Engineer: The target is an ECF-subfamily RNA polymerase sigma-70 factor from Pedobacter, possibly just one domain: MANYNTFSDLELISLLKDSAHDQKAFSEIYSRYVRVLIRFAESKLYTLEDARDVIHDLFTGLWDERSTLEIQESLKSYLFGIAKYKIINKIRKNIVRESYAEKLRTLSPAYHSLEEELNAKELRTNVRSKLDQLPQKTRYIYQSSRDEHKSIKEIAEELNLSDQTVKNQISIALNHLRKSLSAFFFCLF

The starting minibinder, 63 residues long, is: MTLMEFIEKFFKDLGYDEKSIEKELKKIEKFIKKPLKKKNSKKAEKKIKKFLEKFFVLLEIFF

The predicted pose of the binder on its target:
């Protein structure tokens, strides 16, 4: 008799902070999100083993810090934000293990110089500006996929579109961003 | 998966042209894999650092 699967994410977060309910609330949160988080991590890390490691570390941290959680956004967005950070750090660690370790030791996964932070903020601003140039429907579809982590099927169902139409709109958005960013990356050399 | 293979796959997934990716990655790979001599290492190291910084910013943006 598992009543926890009927609770909202908000209710589960509250129960997670209560020692009488924390284990069952955690198990339900894990069941809701572990598969989608692992698929997300695998799509970025290209290996299932690394994806599993990253996501199980994520859930270990969630359990350990459960009493002090302050979630200002949806639980889904919170978990994906942590996953994104851990995935990027895993990529940095994998790169350091290669023969380029000496050249790469100055990269800090959690720390940037002031110049690096200003450059990143400028690039994010440029990307946001380019997204604003897209038709409203195209921008909404892209942001639903990227920022809300909705599947193609979820977006298609929400907007009463085919899966192929949603895929095409995401491709249009990516092509627009790619054209705007091509000089940023490939003019280093 | 090597660093260069990872970078190539990331840009292919973003829809960049394969020939353009290969051309640019060959330049970067040649630069990265060359033994760094003392008088050449400073300039090459700076370019590699800037490339990787921008790459990780792109990862943050597109992930």
């Amino acid at each position: 008799m598992a009543n926890y699967n009927t609770f909202s994410d908000l209710e589960l977060i509250s129960l997670l902070k209560d020692s009488a309910h924390d284990q069952k609330a955690f198990s339900e949160i894990y069941s809701r999100y572990v598969r989608v988080l692992i698929r997300f991590a695998e799509s970025k890390l290209y290996t299932l083993e690394d994806a599993r490691d990253v996501i199980h570390d994520l859930f270990t941290g969630l359990w350990d810090e459960r009493s002090t959680l302050e979630i200002q956004e949806s639980l889904k967005s919170y978990l994906f934000g942590i996953a994104k950070y851990k995935i990027i750090n895993k990529i940095r660690k994998n790169i350091v293990r290669e023969s380029y370790a000496e050249k790469l030791r100055t990269l800090s996964p959690a720390y940037h110089s002031l110049e690096e932070e200003l450059n990143a903020k400028e690039l994010r601003t440029n990307v946001r500006s380019k997204l604003d140039q897209l038709p409203q429907k195209t921008r909404y579809i892209y942001q639903s996929s990227r920022d809300e982590h909705k599947s193609i099927k979820e977006i298609a169902e929400e907007l009463n579109l085919s899966d192929q139409t949603v895929k095409n709109q995401i491709s249009i958005a990516l092509n627009h961003l790619r054209k705007s960013l091509s000089a940023f990356f490939f003019c280093l050399f | 998966m090597t660093l260069m293979e990872f970078i190539e796959k990331f840009f292919k997934d973003l829809g960049y042209d394969e020939k353009s990716i290969e051309k640019e990655l060959k330049k970067i790979e040649k630069f990265i894999k060359k033994p760094l001599k003392k008088k050449n290492s400073k300039k090459a190291e700076k370019k590699i650092k800037k490339f990787l910084e921008k790459f990780f910013v792109l990862l943050e943006i597109f992930f």

What is the site like?

Analyst: It is mostly helical. Hydrophobic target residues such as Ile88, Ile91, Ile95, Leu181, Phe184, Phe185 and Phe186 lie alongside charged Lys44, Arg124, Arg146 and Arg178. All structures and binding effects here are computed, not measured.

Engineer: The first trial makes the binder edits p.Glu24Asp and p.Phe63Trp. Glu24, in helix 2, touches target Phe186; terminal Phe63 touches target Lys44, Lys84, Ile87, Ile88 and Ile91. Any binding penalty?

Analyst: Yes, a large predicted penalty against the start. No reliable pose emerges, so neither edit can be singled out.

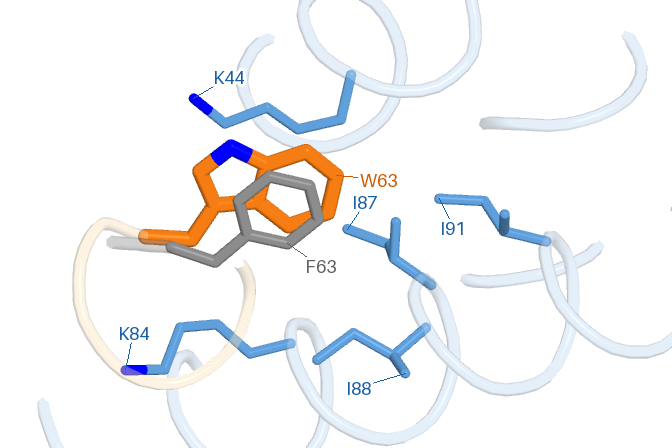
p.Phe63Trp near target Lys44, Ile88 and Ile91, with the old side chain gray, the new orange and target residues blue. Throughout, dashed lines are the polar contacts of just the one model drawn; the description keeps to bonds found in a majority of the models.

Engineer: Next come p.Phe56Tyr and p.Glu60Ala in helix 3. Phe56 rests on target Ile88, Ile91, Arg92 and Ile95; Glu60 salt-bridges target Arg124. Affinity-enhancing, affinity-reducing or neutral?

Analyst: Predicted to be affinity-reducing, again with an uncertain pose. Alanine cannot form that bridge, and tyrosine's hydroxyl may suit the isoleucines poorly.

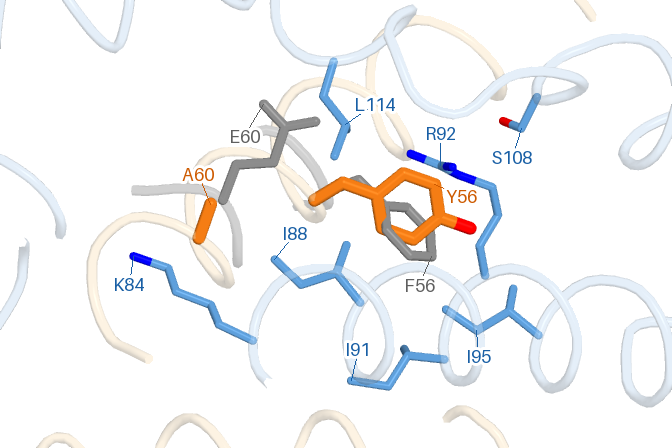
p.Phe56Tyr and p.Glu60Ala with target Lys84, Ile88, Ile91 and Ile95.

Engineer: Are p.Glu5Lys and p.Glu24His an upgrade? Glu5, in helix 1, has no steady partner, while Glu24 meets target Phe186.

Analyst: Yes, a predicted upgrade, and both carry forward. Lys5 gains a backbone hydrogen bond with target Tyr46, His24 keeps the Phe186 contact, and binder Asp13 trades its Tyr46 bond for a salt bridge with target Lys44. Histidine may suit an aromatic neighbour better than a carboxylate, but neither edit is isolated.

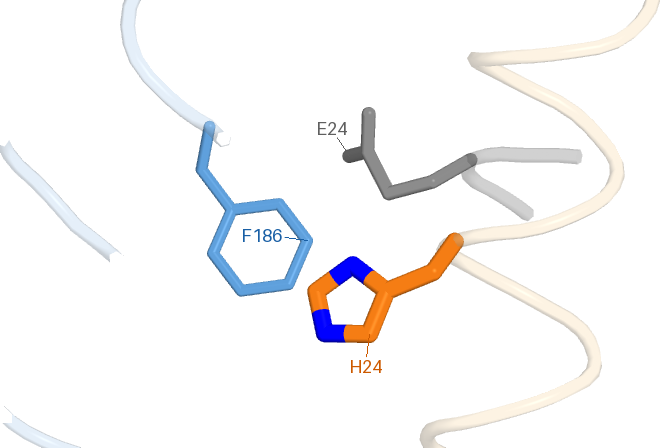
p.Glu24His beside target Phe186.

Engineer: Should p.Lys50Arg with p.Phe63Glu count as a downgrade from the best design so far? Lys50, in helix 3, touches target Leu188; Phe63 has its lysine and isoleucine partners.

Analyst: Yes, a steep predicted downgrade. The pose shifts, with Arg50 salt-bridging target Glu115 and Glu63 salt-bridging target Lys44. These charge pairs apparently cannot replace the lost hydrophobic packing.

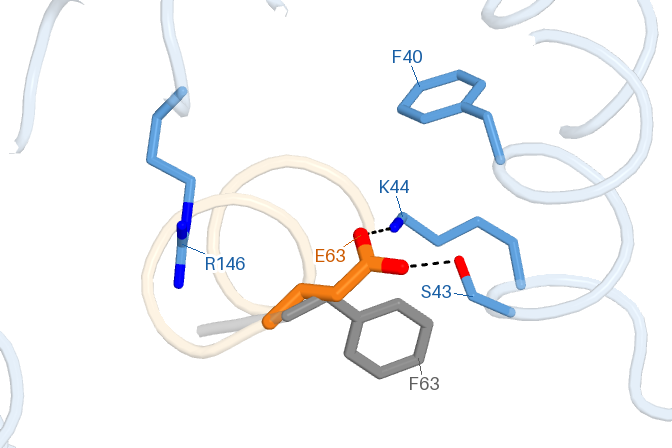
p.Phe63Glu near target Ser43, Lys44 and Arg146, with the old binder overlaid on the new pose.

Engineer: Now p.Phe63Glu comes with p.Leu14Phe. Leu14, in helix 1, touches target Arg178. Is binding gained or reduced?

Analyst: Greatly reduced, in the prediction. Phe14 extends to target Leu174, Leu177 and Leu181, but Glu63 keeps only Lys44. Losing the ring against the target's isoleucines is the likely shared cause.

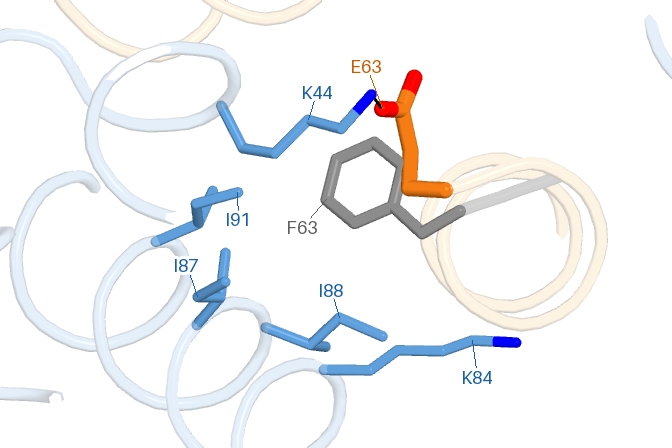
p.Phe63Glu with target Lys44, Ile87, Ile88 and Ile91.

Engineer: Any penalty from p.Phe56Ala and p.Phe62Tyr? Phe56 covers the target's isoleucine patch, and Phe62, ending helix 3, touches target Val127 and Leu181.

Analyst: Yes, a heavy one is predicted. Ala56 only grazes target Ile88 and Arg92, the binder shifts, and Tyr62 meets target Lys44 and Arg146 instead. Both positions give up hydrophobic partners, which probably loosens helix 3.

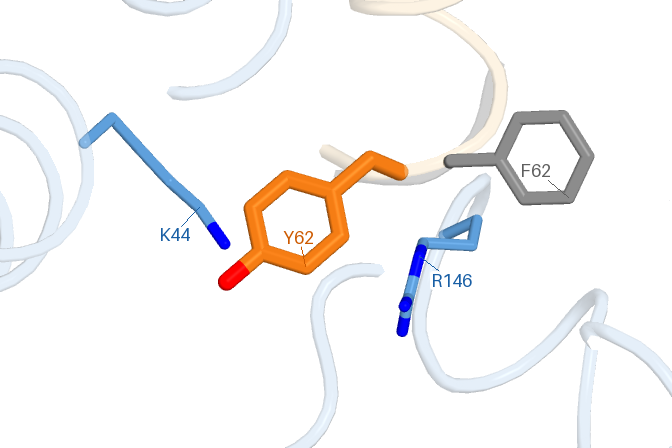
p.Phe62Tyr near target Lys44 and Arg146, with the old binder overlaid on the new pose.

Engineer: Classify p.Leu58Ile with p.Phe63Gln. Leu58, in helix 3, lies against target Leu181, Phe184 and Phe185; Phe63 is as before.

Analyst: Strongly affinity-reducing, as modelled. Ile58 retains those partners, while Gln63 touches only target Lys44. A neutral polar residue seems no substitute for the ring either, though isoleucine's branching could also strain the helix.

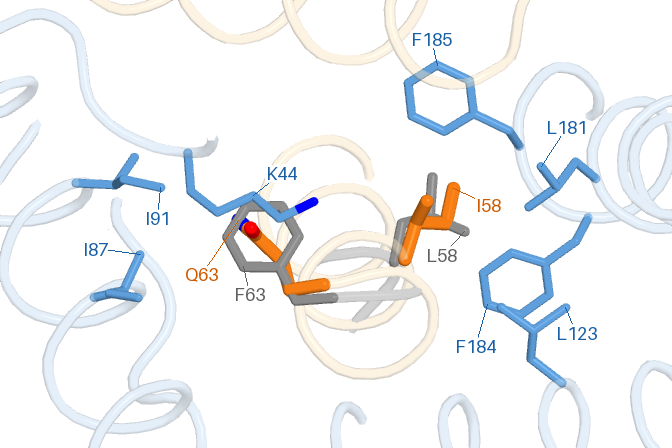
p.Phe63Gln and p.Leu58Ile with target Lys44, Ile91, Leu181 and Phe185.

Engineer: Are p.Phe51Ile and p.Val57Ile an upgrade? In helix 3, Phe51 touches target Phe185, Leu188 and Phe189, and Val57 touches target Ala120 and Phe184.

Analyst: No, a predicted downgrade. Ile57 adds target His112 and Glu116, but Ile51 loses Leu188. The smaller residue may cover that hydrophobic surface less well.

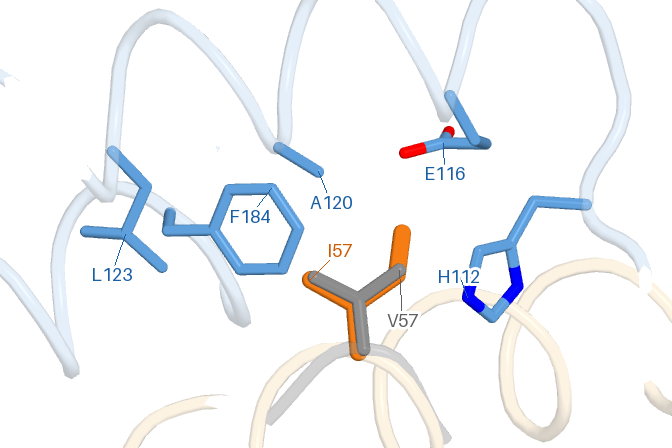
p.Val57Ile among target His112, Glu116, Ala120 and Phe184.

Engineer: Would p.Phe56Trp with p.Ile61Trp be a downgrade? Phe56 sits on the target's isoleucines, and Ile61, in helix 3, on target Leu123, Arg124 and Val127.

Analyst: Yes, a severe predicted downgrade, with no dependable pose. The two indoles may be too bulky, but contacts cannot confirm that.

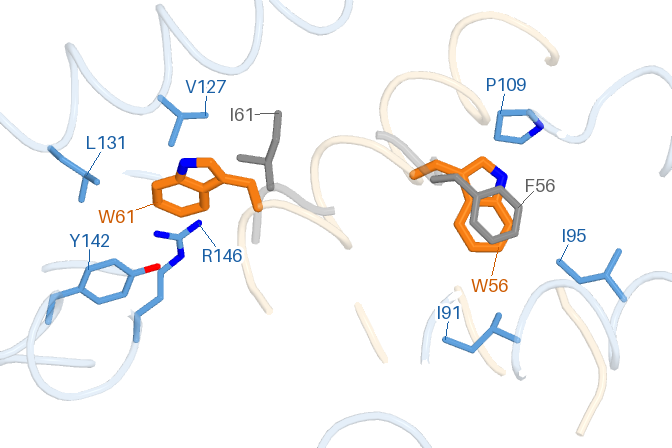
p.Ile61Trp and p.Phe56Trp with target Ile91, Ile95, Val127 and Tyr142.

Engineer: Is binding gained or reduced with p.Asp13Tyr and p.Leu14Met in helix 1? Asp13 salt-bridges target Lys44; Leu14 packs against target Arg178 and shares a backbone hydrogen bond with it.

Analyst: A gain is predicted, and both edits join the best design so far. Tyr13 lies against target Lys44 and Arg146, with a backbone hydrogen bond to the latter. Met14 keeps the Arg178 bond and reaches target Leu174 and Leu181. A ring along basic side chains and a flexible thioether among leucines plausibly outweigh the lost bridge.

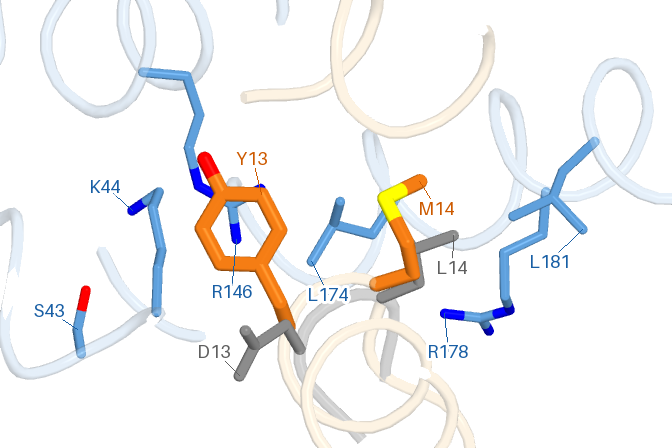
p.Leu14Met and p.Asp13Tyr with target Lys44, Arg146, Leu174 and Leu181.

Engineer: Any penalty from p.Phe55Ala and p.Leu58Ile? Both helix 3 residues touch target Phe185, and Leu58 also meets Leu181 and Phe184.

Analyst: Yes, a large predicted penalty, and the pose is unresolved. Removing a ring could leave a cavity, although Ile58 recurs here and may share the blame.

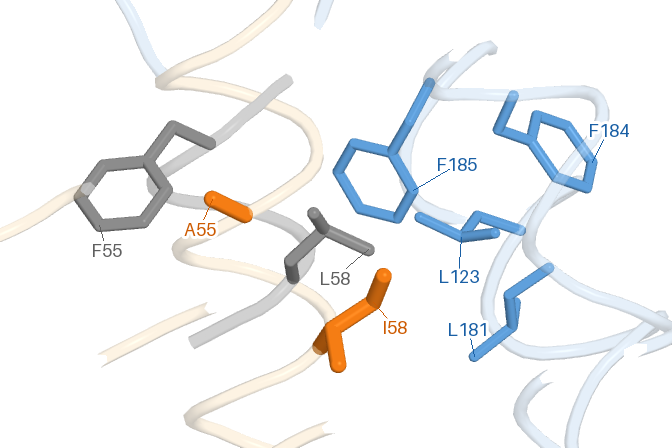
p.Leu58Ile and p.Phe55Ala near target Leu181, Phe184 and Phe185.

Engineer: How would you classify p.Lys49Arg with p.Val57Thr? Lys49 only brushes target Leu107; Val57 now touches target Glu116, Asn119, Ala120 and Phe184.

Analyst: Neutral in the prediction, so neither is kept. Arg49 stays peripheral, and Thr57 retains Ala120 and Phe184, probably because it resembles valine in shape.

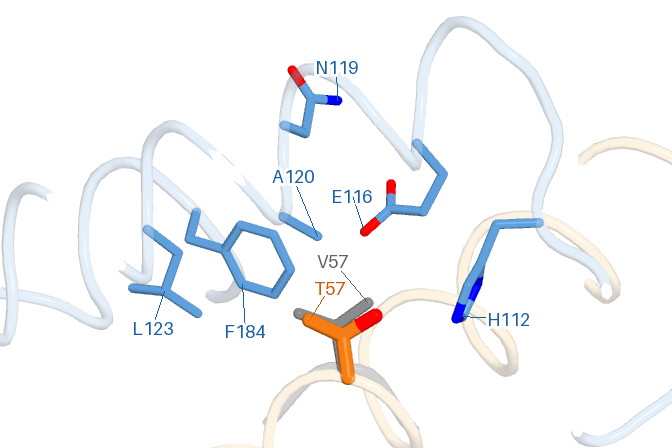
p.Val57Thr near target Glu116, Asn119, Ala120 and Phe184.

Engineer: Are p.His24Tyr and p.Lys39Tyr an upgrade? His24 touches target Phe186, while loop residue Lys39 skims target Lys103.

Analyst: No, a predicted sideways move, and they are not retained. Tyr24 still meets Phe186, suggesting either ring serves, and Tyr39 finds no lasting partner.

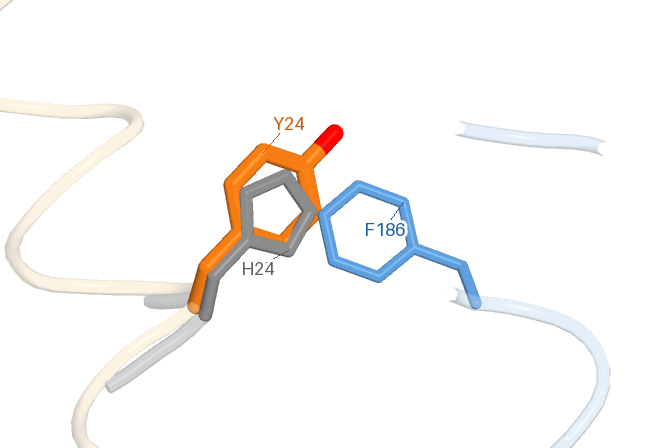
p.His24Tyr beside target Phe186.

Engineer: Should p.Met14Tyr with p.Leu58Tyr be considered a downgrade? Met14 touches target Leu174, Leu181 and Arg178; Leu58 sits on target Leu181, Phe184 and Phe185.

Analyst: Yes, a major one is predicted. Tyr14 keeps the leucines but loses the backbone bond with Arg178, and Tyr58 swaps Phe185 for target Leu123. Bulky, hydroxyl-bearing rings may fit this hydrophobic region poorly.

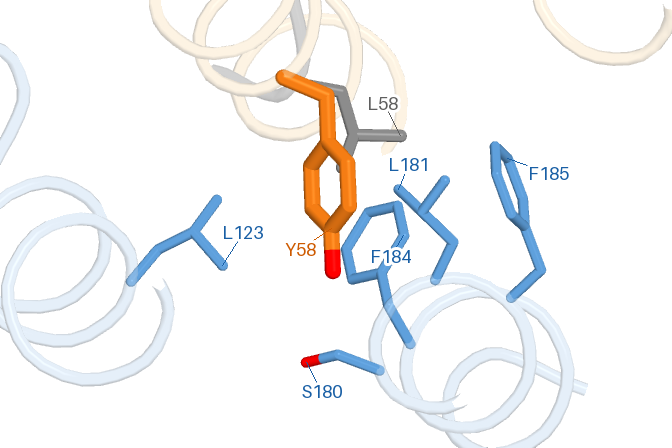
p.Leu58Tyr among target Leu123, Leu181, Phe184 and Phe185.

Engineer: Is binding gained or reduced with p.Val57Leu and p.Ile61Thr? Val57 lies by target Ala120 and Phe184, and Ile61 by target Leu123, Arg124 and Val127.

Analyst: Neither; predicted binding is about unchanged, so the best design so far stands. Leu57 keeps both those partners, and Thr61 loses only Arg124. These positions seem to tolerate modest size changes.

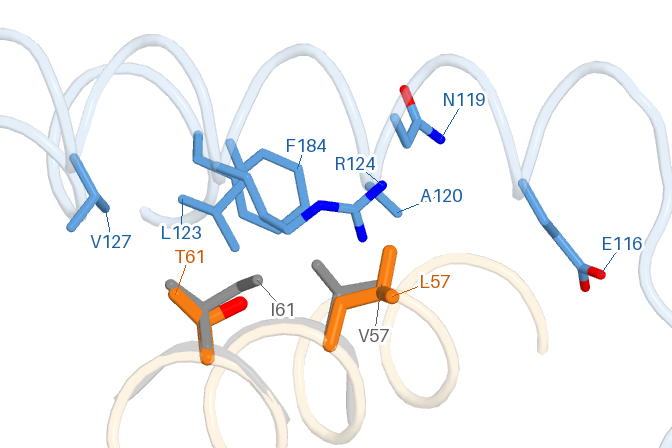
p.Val57Leu and p.Ile61Thr with target Ala120, Leu123, Val127 and Phe184.

Engineer: Any penalty from p.Gly15Asn and p.Lys50His? Loop residue Gly15 has a backbone hydrogen bond with target Arg178, and Lys50 touches target Leu188.

Analyst: None is predicted, and no bonus either, so they are dropped. Asn15 keeps that bond and adds one to target Ser171; His50 leaves Leu188 to bond with target Glu115. Losses elsewhere, including binder Tyr13's bond with target Arg146, may offset these.

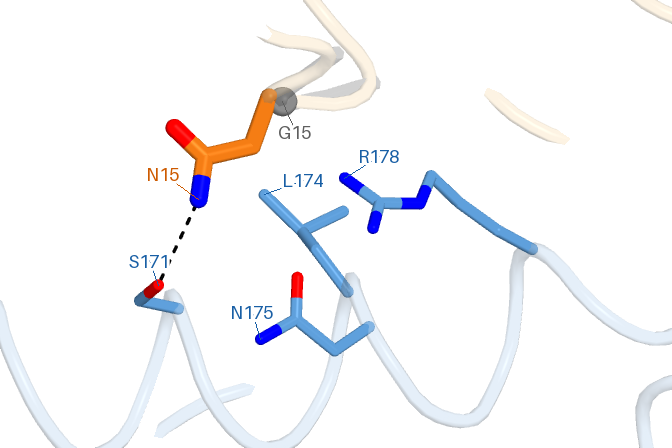
p.Gly15Asn near target Ser171, Leu174 and Arg178.

Engineer: Classify p.Met1Val with p.Tyr13Trp. Terminal Met1 touches target Glu98 and Tyr100; Tyr13 touches target Lys44 and Arg146.

Analyst: Neutral, as computed, and not carried forward. Trp13 keeps its partners and adds target Phe40, while Val1 scarcely reaches Glu98. The effects may cancel, or both may be small.

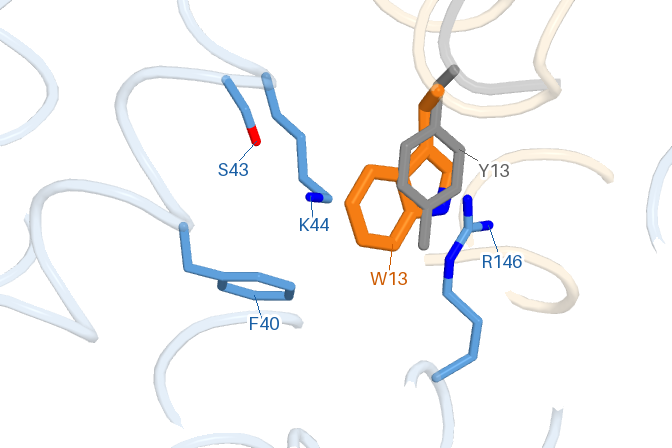
p.Tyr13Trp with target Phe40, Lys44 and Arg146.

Engineer: Which design is best overall?

Analyst: The one carrying p.Glu5Lys, p.Asp13Tyr, p.Leu14Met and p.Glu24His, with a confident modelled interface and far better predicted binding than the start: MTLMKFIEKFFKYMGYDEKSIEKHLKKIEKFIKKPLKKKNSKKAEKKIKKFLEKFFVLLEIFF

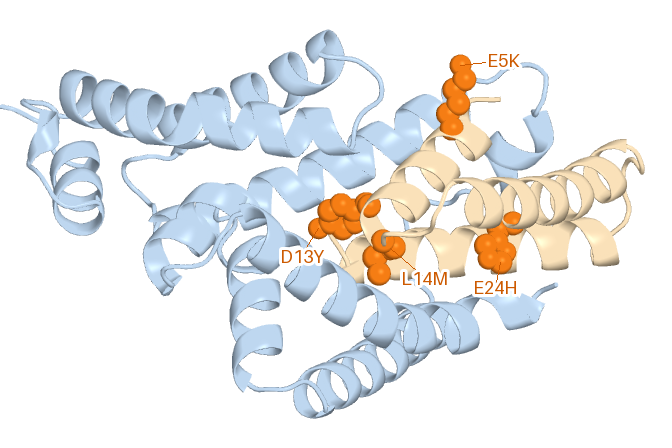
The final complex, with the target pale blue, the binder pale orange and side chains differing from the start as orange spheres.

Engineer: What does this target want from a binder?

Analyst: The predictions favor a hydrophobic helix 3: Phe51, Phe55 and Leu58 against the target's Leu181–Phe189 stretch, Phe56 on target Ile88, Ile91 and Ile95, and Phe62 by target Val127. They also favor keeping Phe63 and the Glu60 bridge to target Arg124. Elsewhere in the binder, they favor an aromatic at 13 by target Lys44 and Arg146, methionine at 14 by target Leu174 and Leu181, lysine at 5 by target Tyr46, and a ring at 24 by target Phe186.

Binder positions 57 and 61 appear to accept modest changes. Avoid replacing the phenylalanines at 56 and 63 or the leucine at 58, and avoid trading hydrophobic packing for charge pairs. Because every edit comes paired, these position-by-position preferences remain inferences.